# Editing a minibinder against ribosome-binding factor A

The target is ribosome-binding factor A from Bdellovibrionales, a bacterial protein that helps the small ribosomal subunit mature. The site combines an exposed stretch of beta sheet with a helix near the C-terminus.

Target sequence: MTESHRVARIERELYQLVSEFLQYQMPEVLPAFVSVTATEVSPDLKHGRVYFRLVGDKETCAETEAALSEYRKDFQNHVAKNLKTKFCPVLKFLFGRVDQLDPVDEMLMNLKKGRKS

Starting binder, 74 residues: MSDEELLEAVKELVKIFRRYGGDGPEEYKEIFTKFAKDPLSKLAIEKIIDSLDEKDYFMAELYAEVLEEIIKRR

The target's strands contribute F33, V34, S35, T37, R53 and V55. Loop residue D102 leads into the helix bearing P103, V104, D105, M107, L108 and L111. The binder faces them mainly with helices 3 and 4.

All structures and binding effects here are calculated and still need testing at the bench. Each candidate is compared with the parent sequence, meaning the best design so far. Edited positions always belong to the binder.

## L40T and A44M

Together, L40T and A44M are predicted to be severely damaging. In the parent sequence, these helix 3 residues touch target V104, and L40 also reaches target P103. The candidate has no reliable bound arrangement. Lost hydrophobic cover at 40 or crowding at 44 could be responsible.

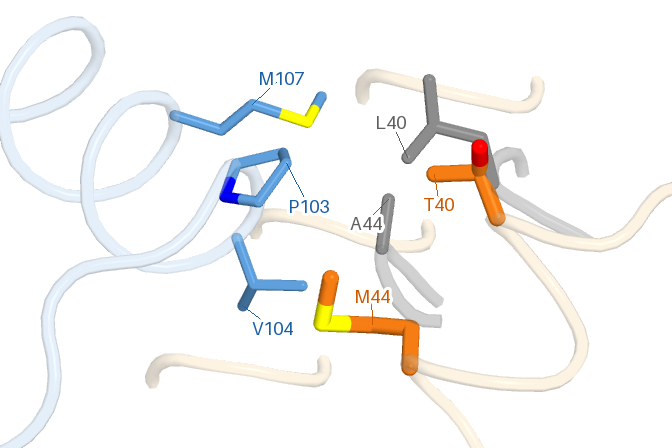
L40T and A44M near target P103, V104 and M107, with old side chains gray, new ones orange and target residues blue. Throughout, dashed lines are the polar contacts of just the one model drawn; the text follows the consensus of the predictions, so the two can differ.

## K47Q

With K47Q, predicted affinity decreases sharply. This helix 3 lysine lies against target V104 and forms salt bridges with target D102 and D105. Glutamine can hydrogen-bond but has no charge to offer the aspartates, which may be why no convincing complex emerges.

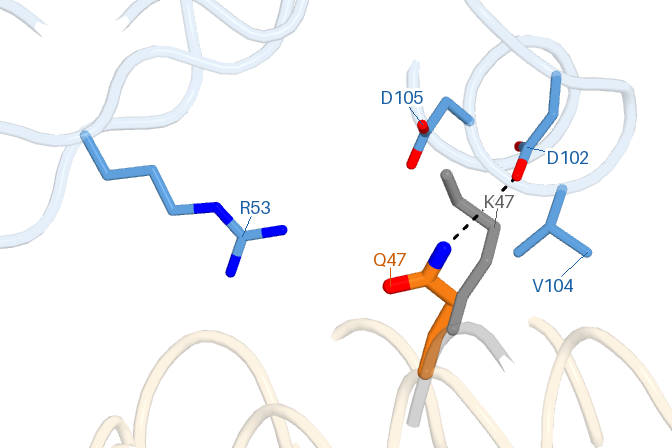
K47Q with target R53, D102, V104 and D105.

## V66A

V66A is favored by the calculation. On helix 4, valine touches target V104, M107 and L108, whereas alanine keeps only L108. Elsewhere, binder M59 gains target F33 and binder R73 loses target M107. A smaller side chain may let the helix settle more comfortably. The parent sequence now carries A66.

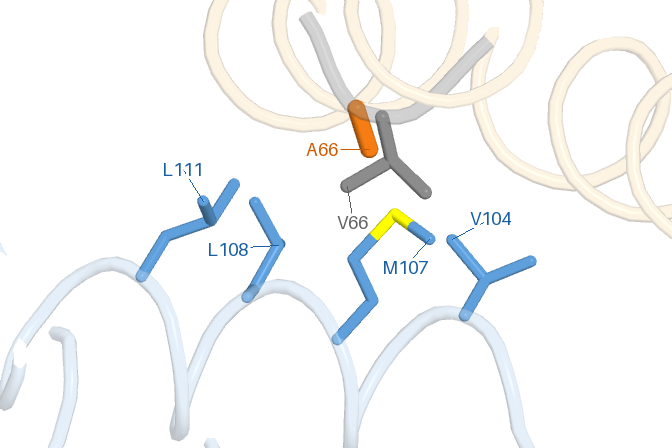
V66A beside target V104, M107, L108 and L111.

## L40M and M59F

The candidate with L40M and M59F is predicted to bind better, and both edits carry forward. M40 keeps leucine's contacts with target P103 and V104. On helix 4, F59 retains target F33 and V55 and adds S35 and R53. Binder F58 also gains target F33, while binder E65 loses a salt bridge to target R115. A broad ring plausibly covers the sheet better, though neither edit is tested alone.

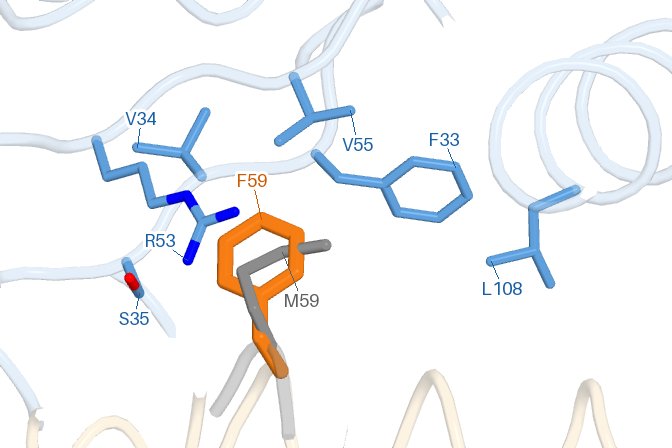
M59F with target F33, V34, S35, R53, V55 and L108.

## K47E

K47E is much less likely to bind, by the model. It puts a negative charge where lysine pairs with target D102 and D105, and no dependable binding geometry is found. Repulsion is likely, although the glutamine result suggests that losing the positive charge is enough.

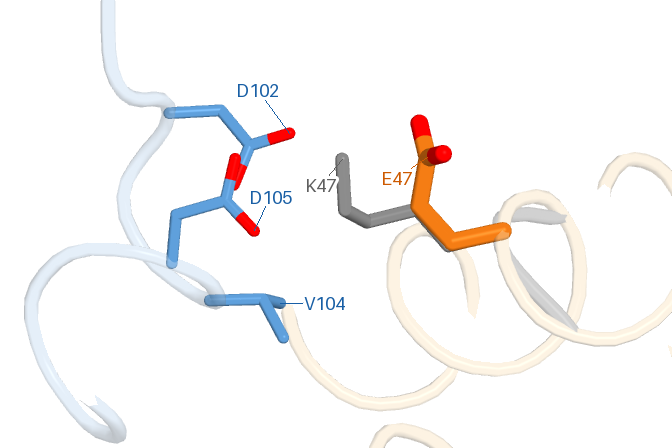
K47E overlaid on the parent sequence's pose, near target D102, V104 and D105.

## F58L

F58L is predicted to be tolerated, with essentially no change. The helix 4 phenylalanine touches target F33, V34 and S35. Leucine keeps only S35, but binder F59 picks up V34, perhaps compensating. The parent sequence keeps F58.

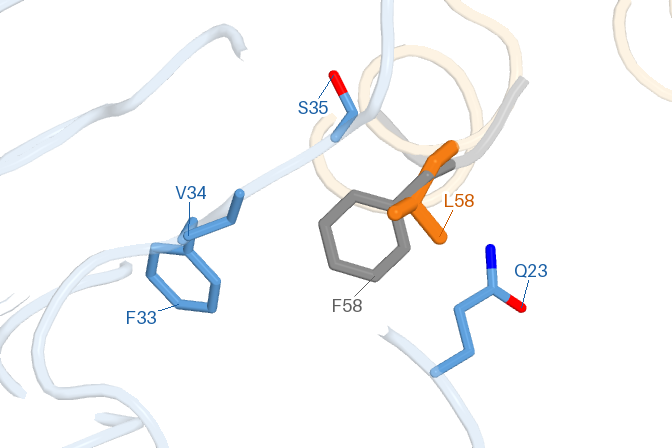
F58L alongside target Q23, F33, V34 and S35.

## A44P and K47R

The calculation strongly disfavors A44P with K47R. The parent's contacts with target D102, V104 and D105 give way to an uncertain placement. Proline can disrupt helix 3, while arginine preserves the charge but changes its shape and reach. This pair cannot tell us whether arginine alone would serve.

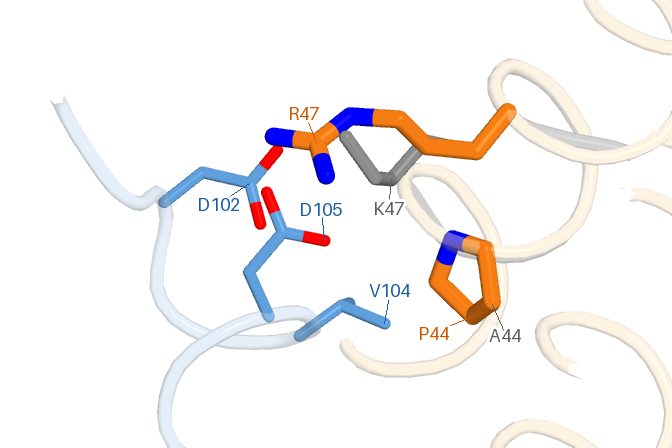
A44P and K47R superimposed on the parent sequence's pose, with target D102, V104 and D105.

## A44R and A66E

Predicted affinity falls steeply with A44R and A66E. The alanines sit against target V104 and L108, respectively, and the model cannot place the edited binder with confidence. Both replacements bring long, charged side chains to hydrophobic surfaces, so either or both could be at fault.

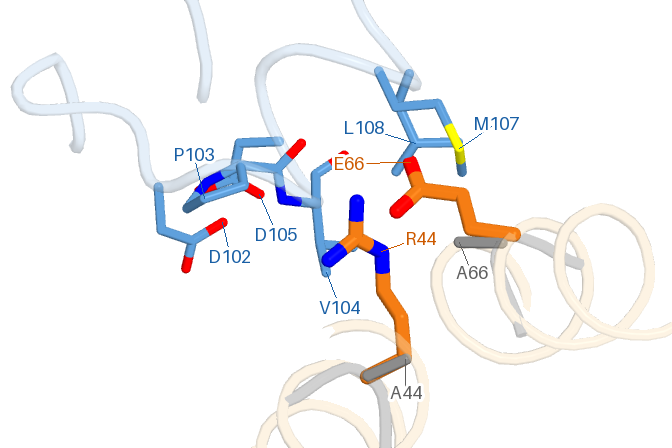
A44R and A66E laid onto the parent sequence's pose, with target D102, P103, V104, D105, M107 and L108.

## A44K

On its own, A44K is predicted to be highly damaging. Alanine's contact with target V104 is replaced by no clear binding mode. Despite the target's nearby aspartates, a positive charge does not help here, probably because lysine is too large for the space.

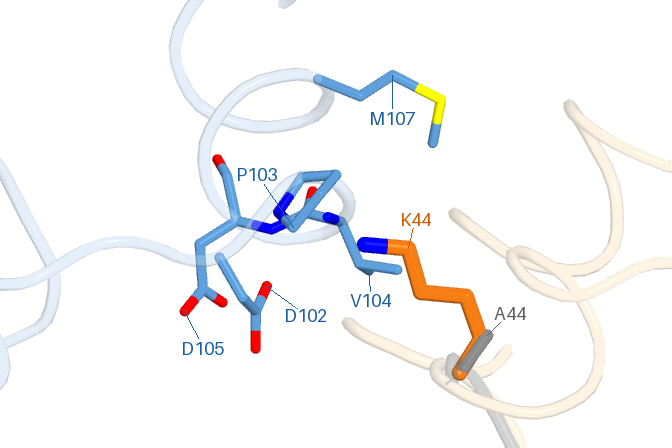
A44K overlaid on the parent sequence's pose, near target D102, P103, V104, D105 and M107.

## A66S

A66S is predicted to bind worse. Serine still touches target L108, so the contacts alone do not explain the drop. Its hydroxyl may be costly to bury against leucine, and serine also favors helices less than alanine does.

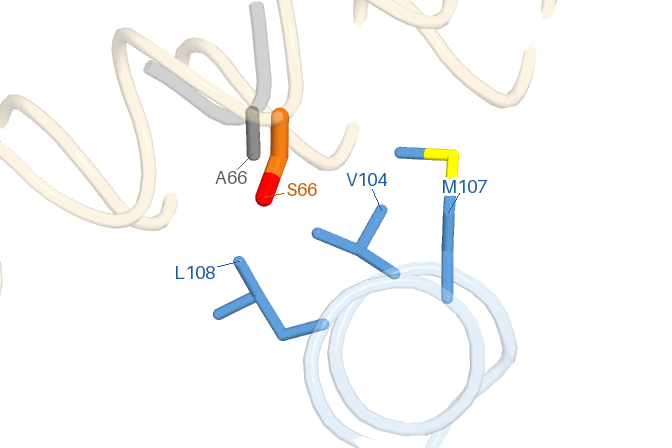
A66S with target V104, M107 and L108.

## A66Q

A66Q is strongly disfavored by the calculation. Where alanine rests on target L108, glutamine adds both length and polarity, and no trustworthy complex results. Taken with valine and serine, this suggests that position 66 prefers a very small, nonpolar side chain.

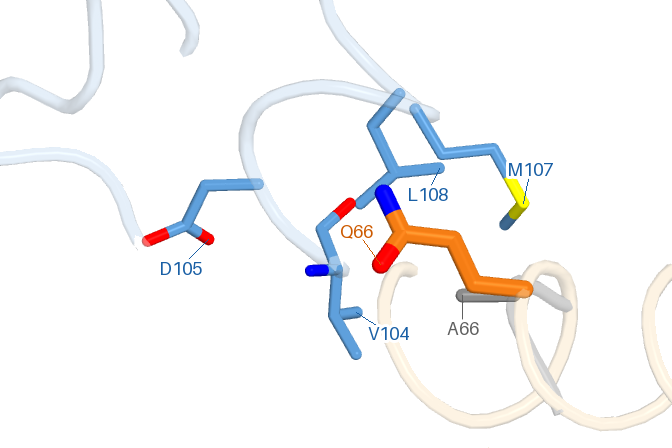
A66Q placed on the parent sequence's pose, beside target V104, D105, M107 and L108.

## P39D

P39D is predicted to be advantageous and joins the parent sequence. Neither residue makes a persistent contact with the target, so the interface offers no direct explanation. Aspartate might stabilize the beginning of helix 3, where negative charge is often favorable.

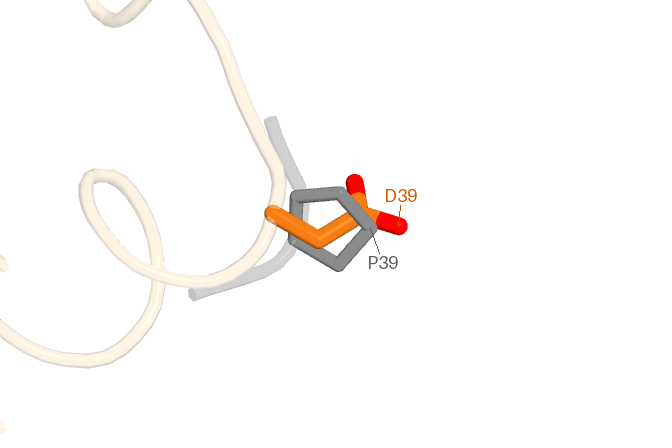
P39D, with no target residue close enough to be drawn.

## F58Y

With F58Y, the binder is far less likely to bind, by the model. In the current parent sequence, F58 touches target Q23, F33, V34 and S35, but the tyrosine candidate has no well-defined position on the target. Since leucine is tolerated, the added hydroxyl's bulk or polarity is the likely problem.

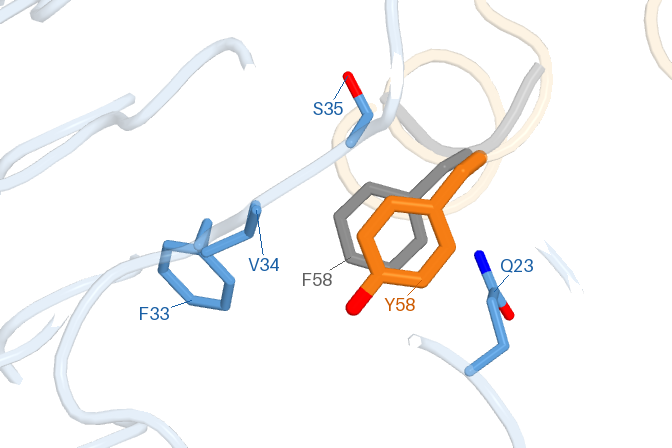
F58Y superimposed on the parent sequence's pose, with target Q23, F33, V34 and S35.

## V10I and E54R

Predicted affinity increases with V10I and E54R, and both are kept. Position 10, on helix 1, has no lasting target contact before or after. On helix 3, E54's salt bridge to target R53 becomes a contact between like charges, and binder D56 loses its salt bridge to R53 too.

These contacts do not readily explain the gain. Arginines can stack, and isoleucine might improve the binder's core, but the two effects cannot be separated.

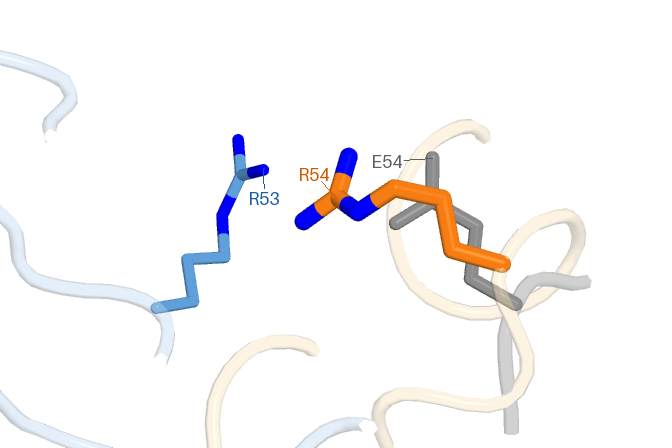
E54R next to target R53.

## L43N and D56R

Combining L43N with D56R is predicted to be very damaging. L43, on helix 3, touches target D102 and V104, while loop residue D56 hydrogen-bonds to target S35. The candidate finds no credible docked arrangement. Asparagine may weaken the hydrophobic cover, and arginine may break the hydrogen bond or repel target R53.

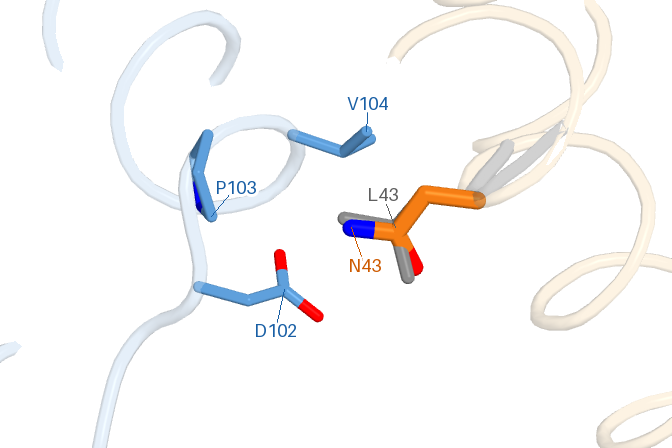
L43N overlaid on the parent sequence's pose, near target D102, P103 and V104.

## A44V

The model expects A44V to bind worse. Valine keeps alanine's contact with target V104, but its branched side chain may crowd that spot or suit the helix less well. The penalty is milder than lysine's, consistent with limited room.

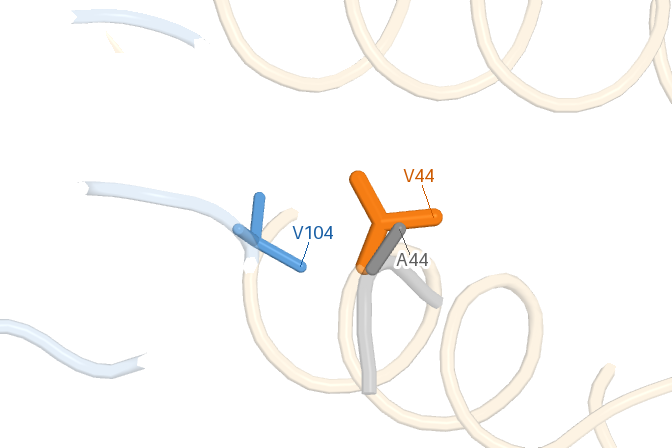
A44V beside target V104.

## K47Y

K47Y brings a large decrease in predicted affinity, leaving the binder's placement unresolved. Tyrosine could in principle cover target V104, but it cannot form salt bridges with target D102 and D105. As with glutamine and glutamate, the missing positive charge is the likely cause.

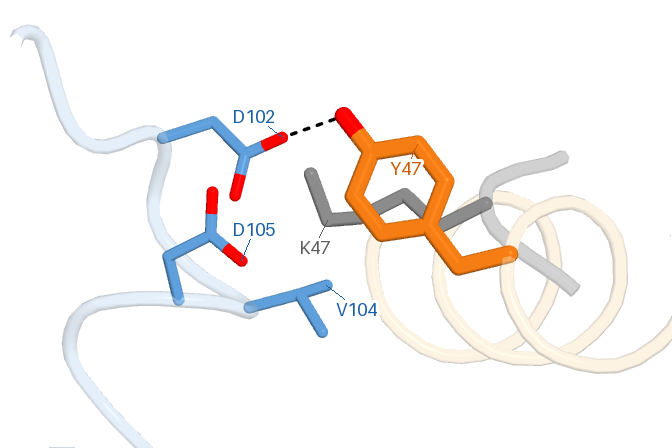
K47Y laid onto the parent sequence's pose, with target D102, V104 and D105.

## The resulting design

The best design carries V10I, P39D, L40M, E54R, M59F and V66A. It is predicted to bind far better than the starting binder, and its interface is modelled with confidence.

Final sequence: MSDEELLEAIKELVKIFRRYGGDGPEEYKEIFTKFAKDDMSKLAIEKIIDSLDRKDYFFAELYAEALEEIIKRR

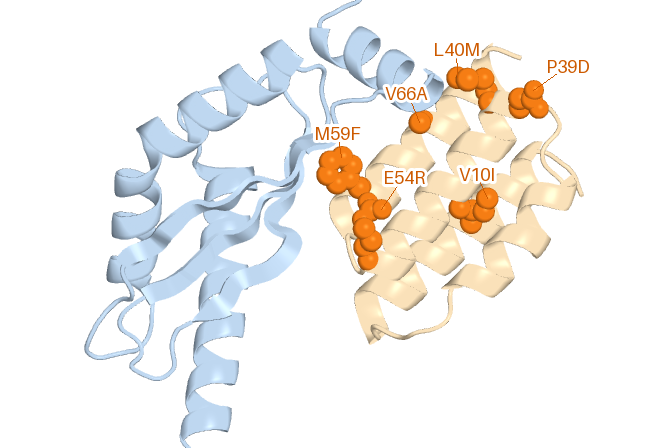
The whole final complex, with the target pale blue, the binder pale orange and side chains that differ from the start as orange spheres.

## What this target wants from a binder

At the target's helix, the predictions favor close hydrophobic contact with a well-placed positive charge. Binder M40 and L43 cover target V104, while K47 pairs with target D102 and D105. Alanine is preferred at binder positions 44 and 66, facing target V104 and L108. Binder L62, Y63, E69, I70 and R73 complete the contact around target M107 and L108, with Y63 hydrogen-bonding to target D105, although these positions are not varied.

Over the sheet, the predictions favor phenylalanine or leucine at binder position 58. The best design also has F59 across target F33, S35, R53 and V55, and D56 hydrogen-bonded to target S35. Support for M40, F59, I10 and R54 comes only from paired edits, whereas D39 is favored on its own despite having no steady target contact.

The calculations argue against neutral or acidic replacements for K47, larger or polar side chains at 44 and 66, and tyrosine at 58. Extra contacts are no guarantee of better predicted binding, since alanine at 66 is favored over a valine that touches more of the target.